Side-chain replacements in a minibinder for a CUB domain-containing protein

The target was a CUB domain-containing protein from Panpulmonata, possibly just one domain of it: MSCTDLWPIALSVFIIVSSPVFCKGKTNGRVIQTLEDEIGAENFTYYKLHRSGALRLELKSLLGDVDIYVSTEVQHPDYSNYDLKSETCGLDVIQIPSTMSRPVYIALFGHPNYLLSKYRLSTLEVEEPALDDYEILVDKYE

The starting binder had this sequence: QPEVYEFDANNPFFREFFRRNGPPGPPEEGRIRSRAALQSFYWFAMERLRESTDPAERRQALELARQARDLLRRRQ

The two are predicted to dock like this:
């Protein structure tokens, strides 16, 4: 099975009531917002996230490659100044804990190898594990 | 005023996680530079523990979730 496909997102875009069909991966959140835009090589685009609660950011590179950096202390995060980041190809995921202060500053960076990149950035409401969940799982696992 | 949180750099699960998903902060092995990143790492380890069917991966995820939880509890 290829893990290169972005199937979870593509199926969600269909908006067929055939969901909530799957416990596949961790795409169990409710999509709050989705946006698409373009970004040039080595350019930055910035967003602020004011919504509270545990959130999941999904960044899909539709063309080219886009990286994401997140911080609560730096308004313009980058590869050296971030709290969270994702630099994988295809799909980047950032899991924002409910305890992370708001606003959360988001920077998207167009990979230098692509004169033009296109991306889709989605914000989802999700459930996060509590610290006590560890003890529950340990008892069952061991 | 978060301190640098350190993990065992020789743990294969830690290295694989950061190789695929990028490390929190500059590429310094075994270091997480913010509480939010530490919580995100705990979240990831717990997801792998719940979803993986590979006993070796589950043991590694358990160990890393334990380390992250202990660090999160001690700094509060």
């Amino acid at each position: 099975m290829s893990c290169t496909d972005l199937w979870p997102i593509a199926l969600s875009v269909f908006i067929i009531v055939s969901s909530p069909v799957f416990c596949k991966g961790k795409t169990n959140g409710r999509v709050i917002q989705t946006l698409e835009d373009e970004i040039g090589a080595e350019n930055f685009t910035y967003y602020k996230l004011h919504r509270s609660g545990a959130l999941r950011l999904e960044l899909k590179s539709l063309l080219g490659d886009v990286d994401i950096y997140v911080s609560t202390e730096v308004q313009h995060p980058d590869y050296s100044n971030y709290d969270l980041k994702s630099e994988t190809c295809g799909l980047d995921v950032i899991q924002i804990p409910s305890t992370m202060s708001r606003p959360v500053y988001i920077a998207l960076f167009g990979h230098p190898n692509y004169l033009l990149s296109k991306y889709r950035l989605s914000t989802l409401e999700v459930e996060e594990p509590a610290l006590d969940d560890y003890e529950i799982l340990v008892d069952k696992y061991e | 005023q978060p301190e640098v949180y350190e993990f065992d750099a020789n743990n294969p699960f830690f290295r694989e996680f950061f190789r695929r998903n990028g490390p929190p902060g500059p590429p310094e092995e075994g270091r997480i530079r913010s509480r939010a990143a530490l919580q995100s790492f705990y979240w990831f380890a717990m997801e792998r523990l719940r979803e993986s069917t590979d006993p070796a991966e589950r043991r590694q995820a358990l160990e890393l979730a334990r380390q992250a939880r202990d660090l999160l509890r001690r700094r509060q």

Every structure and every change in binding here was predicted rather than measured.

The first trial was Ser34→Asp + Arg58→Lys + Arg66→Pro, and honestly, the prediction looked like a step backward. In the starting design, which remained the running best, Ser34 grazed the target's Asp83, while Arg58 and Arg66, in the binder's third helix, lay against the target's Tyr141 and Tyr134. The variant could not be placed reliably, so we can only infer causes. Proline tends to break a helix, and Asp34 may have been repelled by Asp83.

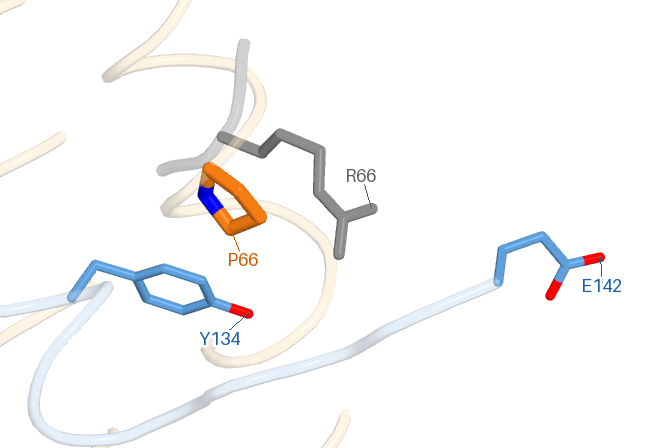
Arg66→Pro near the target's Tyr134 and Glu142, with the old side chain gray, the new one orange and target residues blue, as in all the close-ups. The close-ups each come from a single predicted structure, whose polar contacts are dashed; only those that persist from model to model count as bonds in the text.

For Ser34→Tyr + Ala65→Arg, the computed result was a loss of binding relative to the running best. Ser34, on a binder strand, had made only slight contact, but Ala65 had sat directly against the target's Tyr134. Both replacements added bulk, and no dependable complex emerged. Perhaps arginine was too long for the space beside that ring, though Tyr34 could also have been responsible.

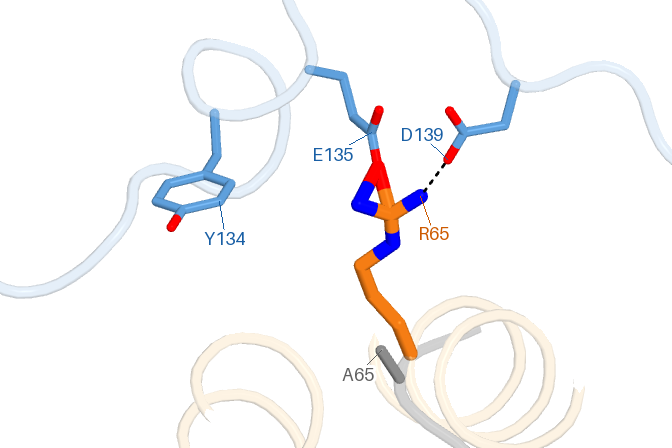
Ala65→Arg with the target's Tyr134, Glu135 and Asp139.

The Gln39→Asn + Leu49→Glu variant was predicted to bind less tightly than the running best. In the binder's second helix, Gln39 had rested on the target's Pro97 and hydrogen-bonded to its Thr99, while Leu49 had met its Leu137. The new arrangement was uncertain. Asparagine may have been too short to reach Thr99, and glutamate would put a charge beside a greasy side chain.

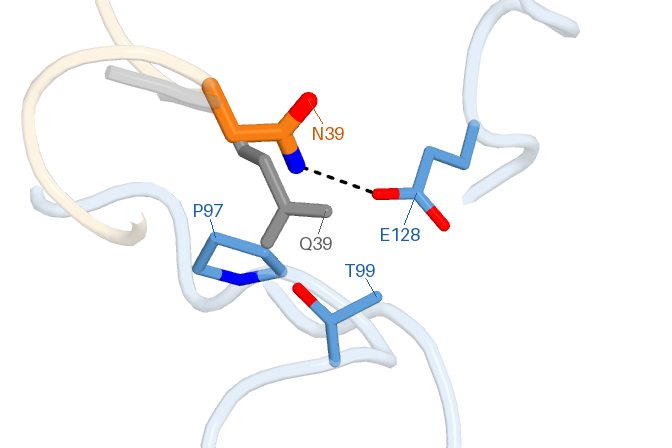
Gln39→Asn with the target's Pro97, Thr99 and Glu128.

Next came Pro23→Ile + Glu47→Gln + Arg73→Met, which weakened the predicted affinity. All three original residues had made polar contacts with the target: the backbone of loop residue Pro23 with Tyr82, Glu47 with Gln95, and Arg73 with Glu135. Methionine cannot form that last salt bridge, and isoleucine might have loosened the loop. Without a trustworthy model of the complex, I cannot separate these possibilities.

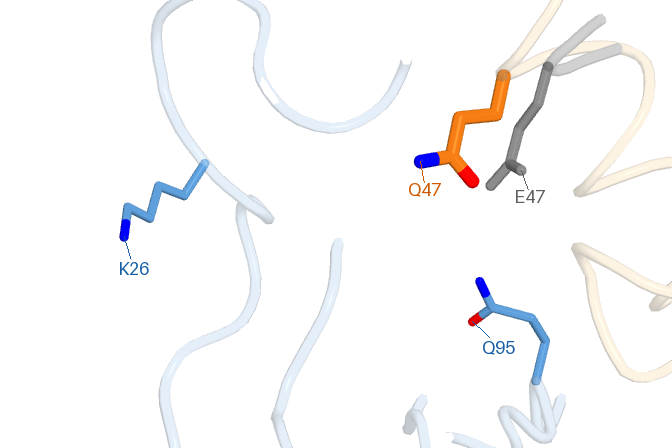
Glu47→Gln with the target's Lys26 and Gln95.

Asn21→Ser + Pro24→Asp was expected to bind about as well as the running best. Ser21, in the first helix, only skimmed the target, as Asn21 had. Pro24 had been marginal too, whereas Asp24 nestled against the target's Tyr82 and Lys85, with a backbone hydrogen bond to the former and a salt bridge to the latter. Why that brought no gain is unclear, though exposed salt bridges often contribute little. Neither replacement was kept.

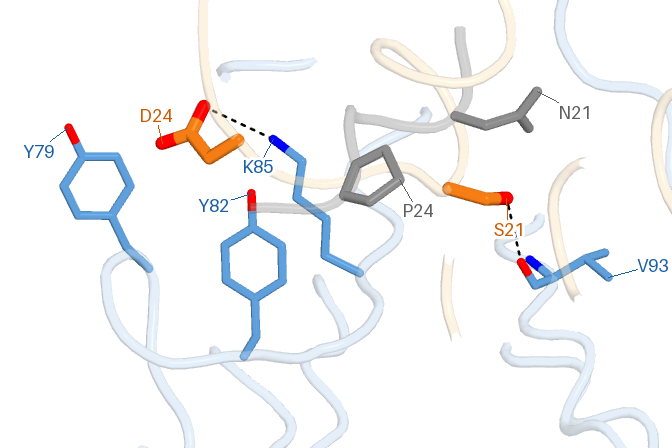
Pro24→Asp + Asn21→Ser with the target's Tyr79, Tyr82, Lys85 and Val93, the old binder laid onto the new pose.

In the modelled complex, Tyr42→Phe + Glu47→Arg was an affinity-reducing change. The binder's Tyr42 had lain among the target's Pro129, Ala130, Leu131 and Tyr134, hydrogen-bonding to the backbone there. Phenylalanine keeps the ring but lacks the hydroxyl for such bonds. Arg47 also reversed the charge of a residue that had bonded to the target's Gln95. Either could explain why the variant found no convincing placement.

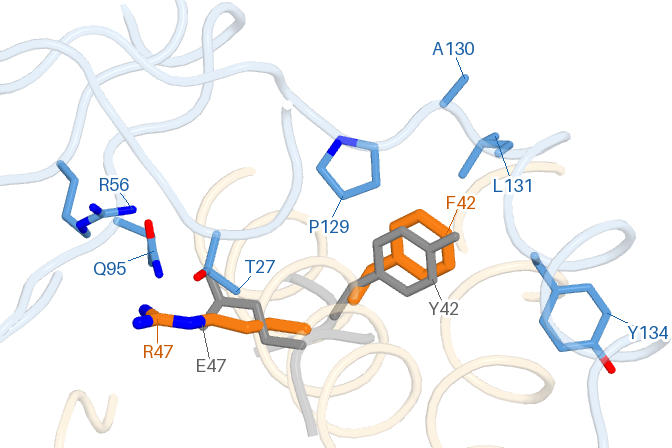
Tyr42→Phe + Glu47→Arg with target residues including Arg56, Gln95, Pro129, Leu131 and Tyr134.

Ser40→Asp + Pro55→Asp also looked like a step backward in the prediction. Pro55, in the third helix, had no consistent partner on the target, while Ser40, in the second, hovered by the target's Leu84, Gln95 and Pro97. The variant's contacts could not be established, but I suspect this largely nonpolar patch was a poor home for a carboxylate.

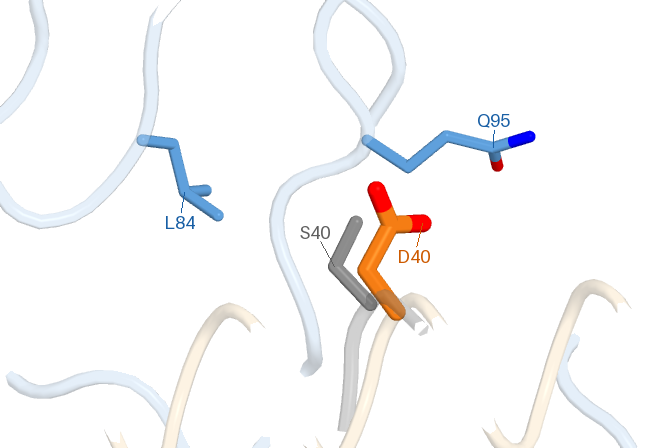
Ser40→Asp with the target's Leu84 and Gln95.

With Ala36→Pro + Trp43→Tyr, computed binding again fell below the running best. The binder's Trp43 had spread across the target's Ala54, Gln95, Val126, Glu128 and Pro129, a surface that a smaller ring would probably cover less well. Ala36 had touched the target's Met100 from a loop that proline could have reshaped. No reliable structure was available to tell these effects apart.

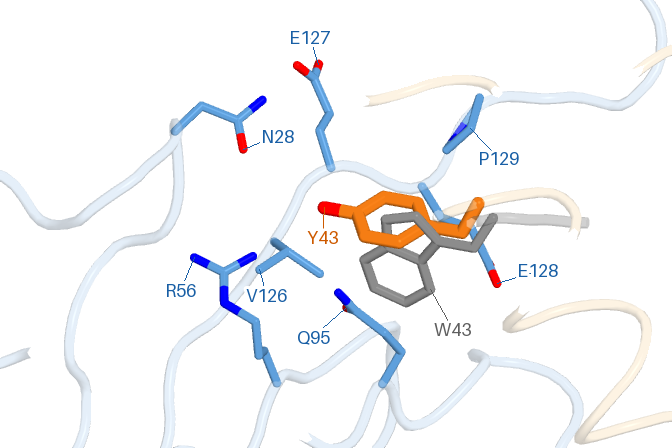
Trp43→Tyr with target residues including Gln95, Val126, Glu128 and Pro129.

The Ala37→Pro + Arg50→Met variant was predicted to bind more tightly, and it became the running best. Ala37 had only brushed the target's Asp83 and Leu84, whereas Pro37 settled against its Leu84 and Met100. Met50 gave up arginine's salt bridge to the target's Asp133 but stayed against Leu137. The binder's Gln39 and Trp43 also gained packing with the target's Thr99 and Pro97, respectively. Better nonpolar contact, perhaps with a stiffer loop, seems to have outweighed the lost charge pair, though the credit belongs to both replacements together.

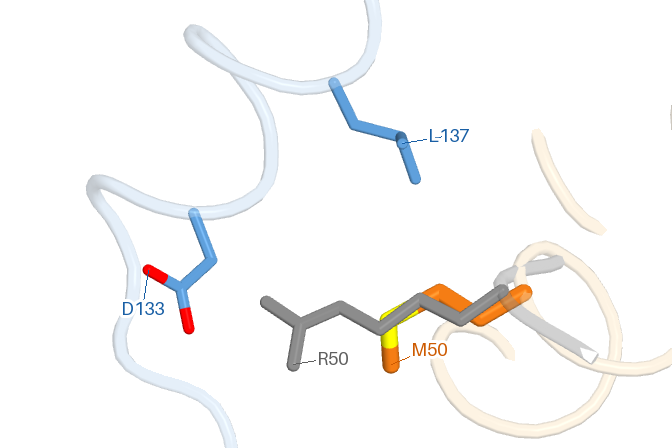
Arg50→Met with the target's Asp133 and Leu137.

On that background, Leu49→Ala + Leu71→Glu improved the predicted affinity and was carried forward as the running best. Ala49 retained just a light touch on the target's Leu137 and Tyr141, and position 71, in the third helix, had no lasting target contact before or after. However, the binder's Leu62 now reached Leu137 and made a backbone hydrogen bond to the target's Tyr134. The helices may have seated a little differently, but the replaced residues' own contacts did not explain the gain.

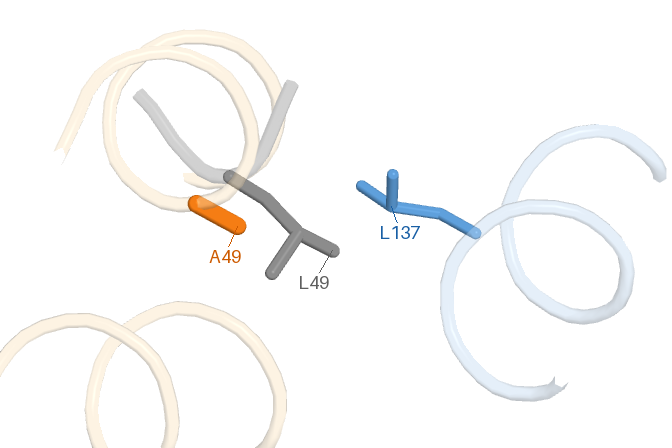
Leu49→Ala with the target's Leu137.

Tyr42→Trp + Arg73→Asn was expected to bind far less avidly than the running best. Of the target residues that had surrounded Tyr42, Trp42 kept only Pro129, and the hydrogen bonds to the target's backbone disappeared. Asn73 lost the salt bridge that Arg73 had by then formed with the target's Asp132. The binder shifted, pulling Pro37 off the target's Leu84 and Met100. The site seems fitted to tyrosine's size and hydroxyl, although tyrosine was never replaced alone.

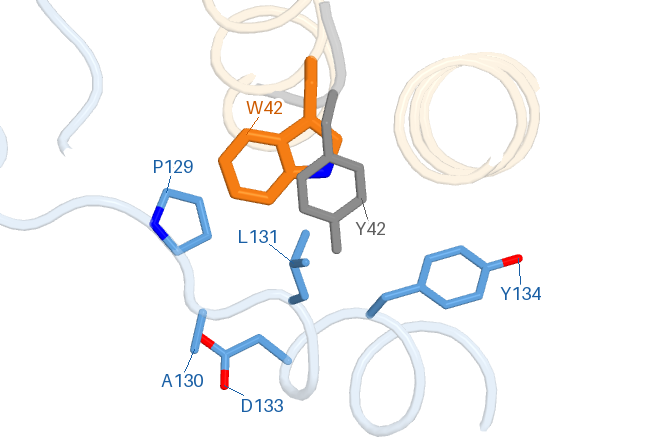
Tyr42→Trp with the target's Pro129, Ala130, Leu131, Asp133 and Tyr134.

Gln39→Glu + Arg66→Lys + Arg69→Ile was modelled as a strongly affinity-reducing change. Glu39 stayed on the target's Pro97 and hydrogen-bonded to Thr99, and Lys66 still lay against the target's Tyr134. Ile69, in the third helix, preserved arginine's packing with the target's Leu131 and Tyr134, but not its salt bridge to Glu135. The binder moved, and its Arg35 parted from the target's Asp83. Losing positive charge while adding negative charge plausibly hurt against such an acidic surface.

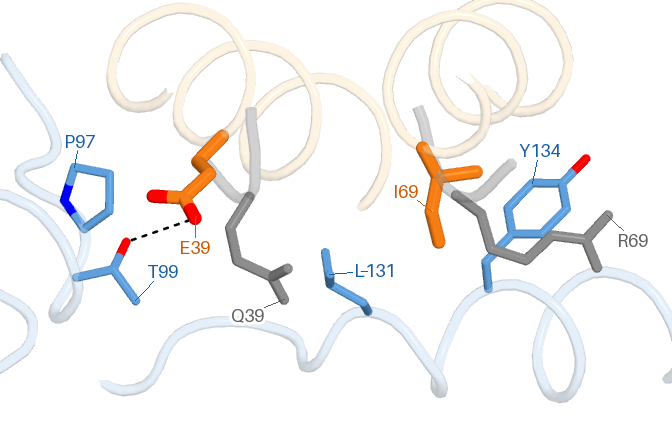
Gln39→Glu + Arg69→Ile with the target's Pro97, Thr99, Leu131 and Tyr134, the old binder laid onto the new pose.

Phe13→Leu + Ser40→Val honestly looked like a wash in the prediction, and was not kept. Position 13, in the first helix, stayed clear of the target. Val40 turned serine's glancing approach into real packing against the target's Leu84 and Pro97, as suits a small hydrophobic residue. Meanwhile the binder's Asn21 left Leu84 and its Leu62 lost the hydrogen bond to the target's Tyr134, which may have cancelled any benefit.

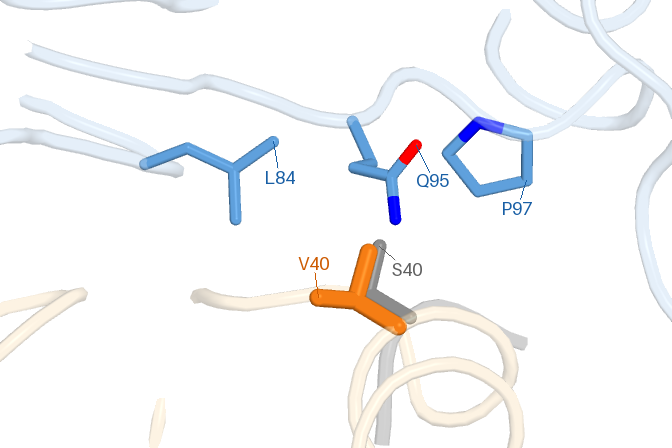
Ser40→Val with the target's Leu84, Gln95 and Pro97.

For Pro24→Gln + Ser40→Val, computed binding came out level with the running best, which stayed in place. Pro24 had no steady partner by this point, while Gln24 leaned on the target's Tyr82 and hydrogen-bonded to its backbone. Val40 again met the target's Leu84 and Pro97, but the binder's Asn21 and Pro37 both lost Leu84. The variant seems to have traded one set of contacts for another.

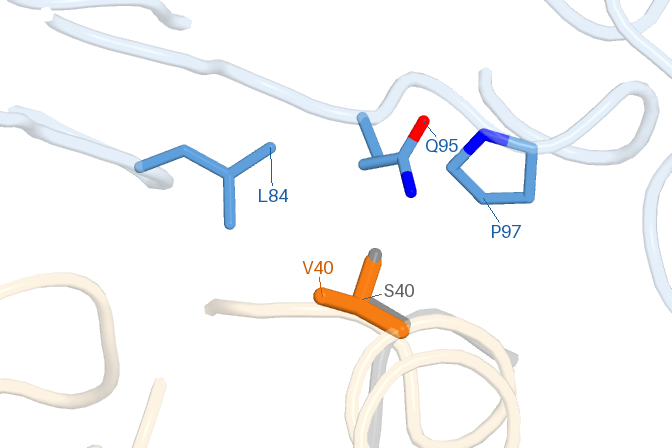
Ser40→Val, made alongside Pro24→Gln, with the target's Leu84, Gln95 and Pro97.

The Ser40→Thr + Ala49→Ile variant was predicted to bind about as tightly as the running best, and was set aside. Thr40 reached the target's Leu84, and Ile49 pressed on its Leu137 and Tyr141 where alanine had merely skimmed them. The binder's Leu62, however, exchanged the target's Tyr134 and Leu137 for Val138. Positions 49 and 62 may compete for the same patch, so that added bulk buys little.

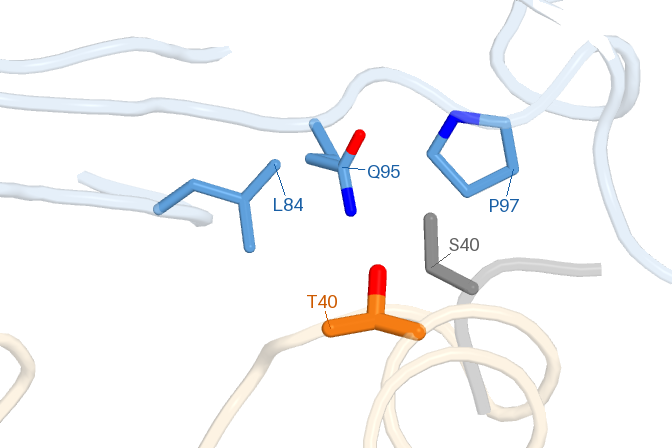
Ser40→Thr with the target's Leu84, Gln95 and Pro97.

Arg58→Pro + Ala65→Val left the predicted affinity much as it was, and the running best stood. Pro58 still touched the target's Tyr141, suggesting that this contact needed no charge. Val65 still touched the target's Tyr134, although the binder's Tyr42 and Leu62 no longer packed against that ring, while its Ala49 drew closer to the target. Modest extra bulk at position 65 was apparently tolerated.

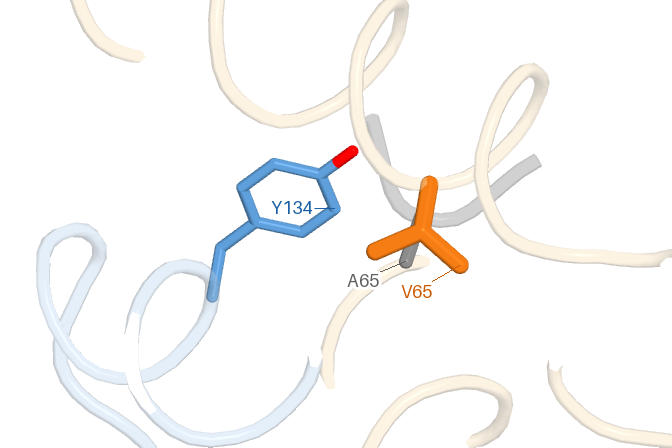
Ala65→Val with the target's Tyr134.

Arg19→Gly + Arg69→Glu was expected to bind far less avidly than the running best, and gave no credible docked structure. Arg19 had made no steady target contact, though glycine could have destabilized the first helix. Arg69 had lain across the target's Leu131 and Tyr134 and paired with its Glu135, so glutamate would turn attraction into repulsion. Both trials that replaced Arg69 fared very badly, which points toward that residue without isolating it.

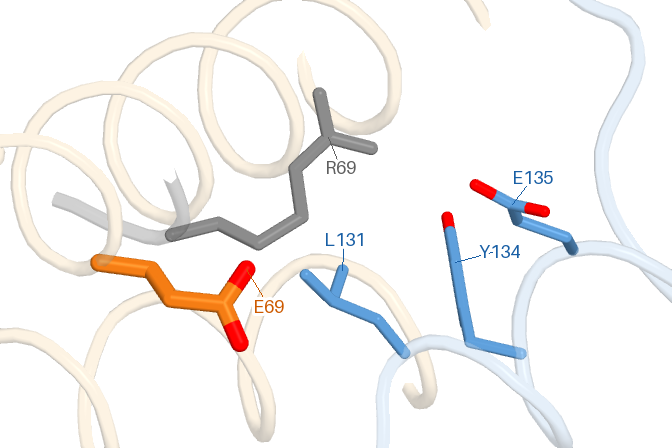
Arg69→Glu with the target's Leu131, Tyr134 and Glu135.

Phe13→Leu + Arg19→Glu + Ser40→Val was modelled as an affinity-enhancing change and became the running best. Leu13 remained away from the target, and Val40 again covered the target's Leu84 and Pro97. Since those two replacements had been neutral together, Arg19→Glu appears to have made the difference in this setting. Glu19 came just within reach of the target's Lys85, so a favorable charge is a plausible reason, though the contact was slight. The binder's Ala36 also gained a backbone-to-backbone hydrogen bond with the target's Asp83, while its Tyr42 and Leu62 lost their hydrogen bonds to the target's Tyr134.

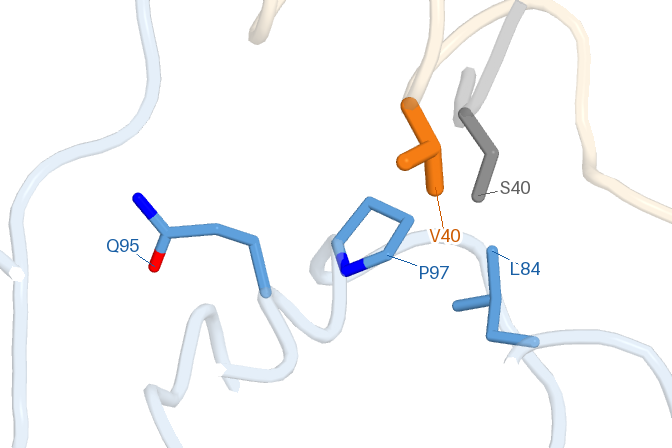
Ser40→Val, made alongside Phe13→Leu + Arg19→Glu, with the target's Leu84, Gln95 and Pro97.

That design was the best overall, predicted to bind far better than the start and with a confidently modelled interface. It carried Phe13→Leu + Arg19→Glu + Ala37→Pro + Ser40→Val + Leu49→Ala + Arg50→Met + Leu71→Glu.

Its sequence was: QPEVYEFDANNPLFREFFERNGPPGPPEEGRIRSRAPLQVFYWFAMERAMESTDPAERRQALELARQARDELRRRQ

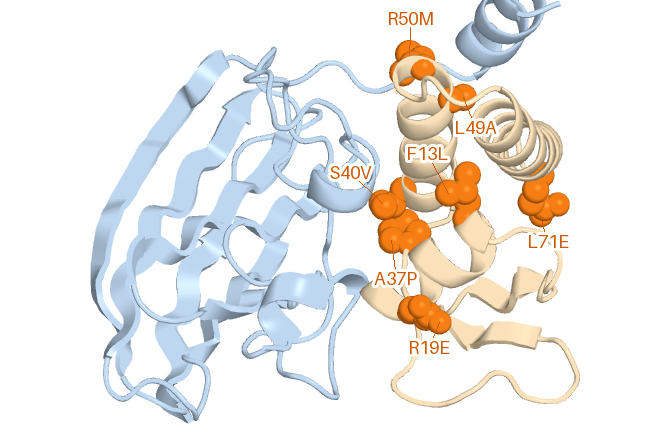
The whole final complex, with the target pale blue, the binder pale orange and the side chains that differ from the start shown as orange spheres.

So what did this target want? The predictions favored an aromatic core on the binder's second helix: Tyr42 bonding to the target's backbone at Ala130 and Leu131, and Trp43 spanning the surface between the target's Pro97 and Pro129. Around that core they favored nonpolar side chains, with Pro37 and Val40 by the target's Leu84, and Met46, Met50 and Leu62 by its Leu137. Alanine sufficed at binder positions 49 and 65.

At the edges, the favored design matched the target's charges. The binder's Arg69, Arg73 and Arg35 paired with the target's Glu135, Asp132 and Asp83, while its Glu51 met Lys26 and its Glu19 approached Lys85. Its Gln39 and Glu47 hydrogen-bonded to the target's Thr99 and Gln95.

Because replacements always came in groups, the warnings are inferences. The predictions argued against changing the rings at binder positions 42 and 43, removing the positive charge at 69, putting acids at 40 or 49, crowding 65 with a long side chain, or placing proline mid-helix at 66.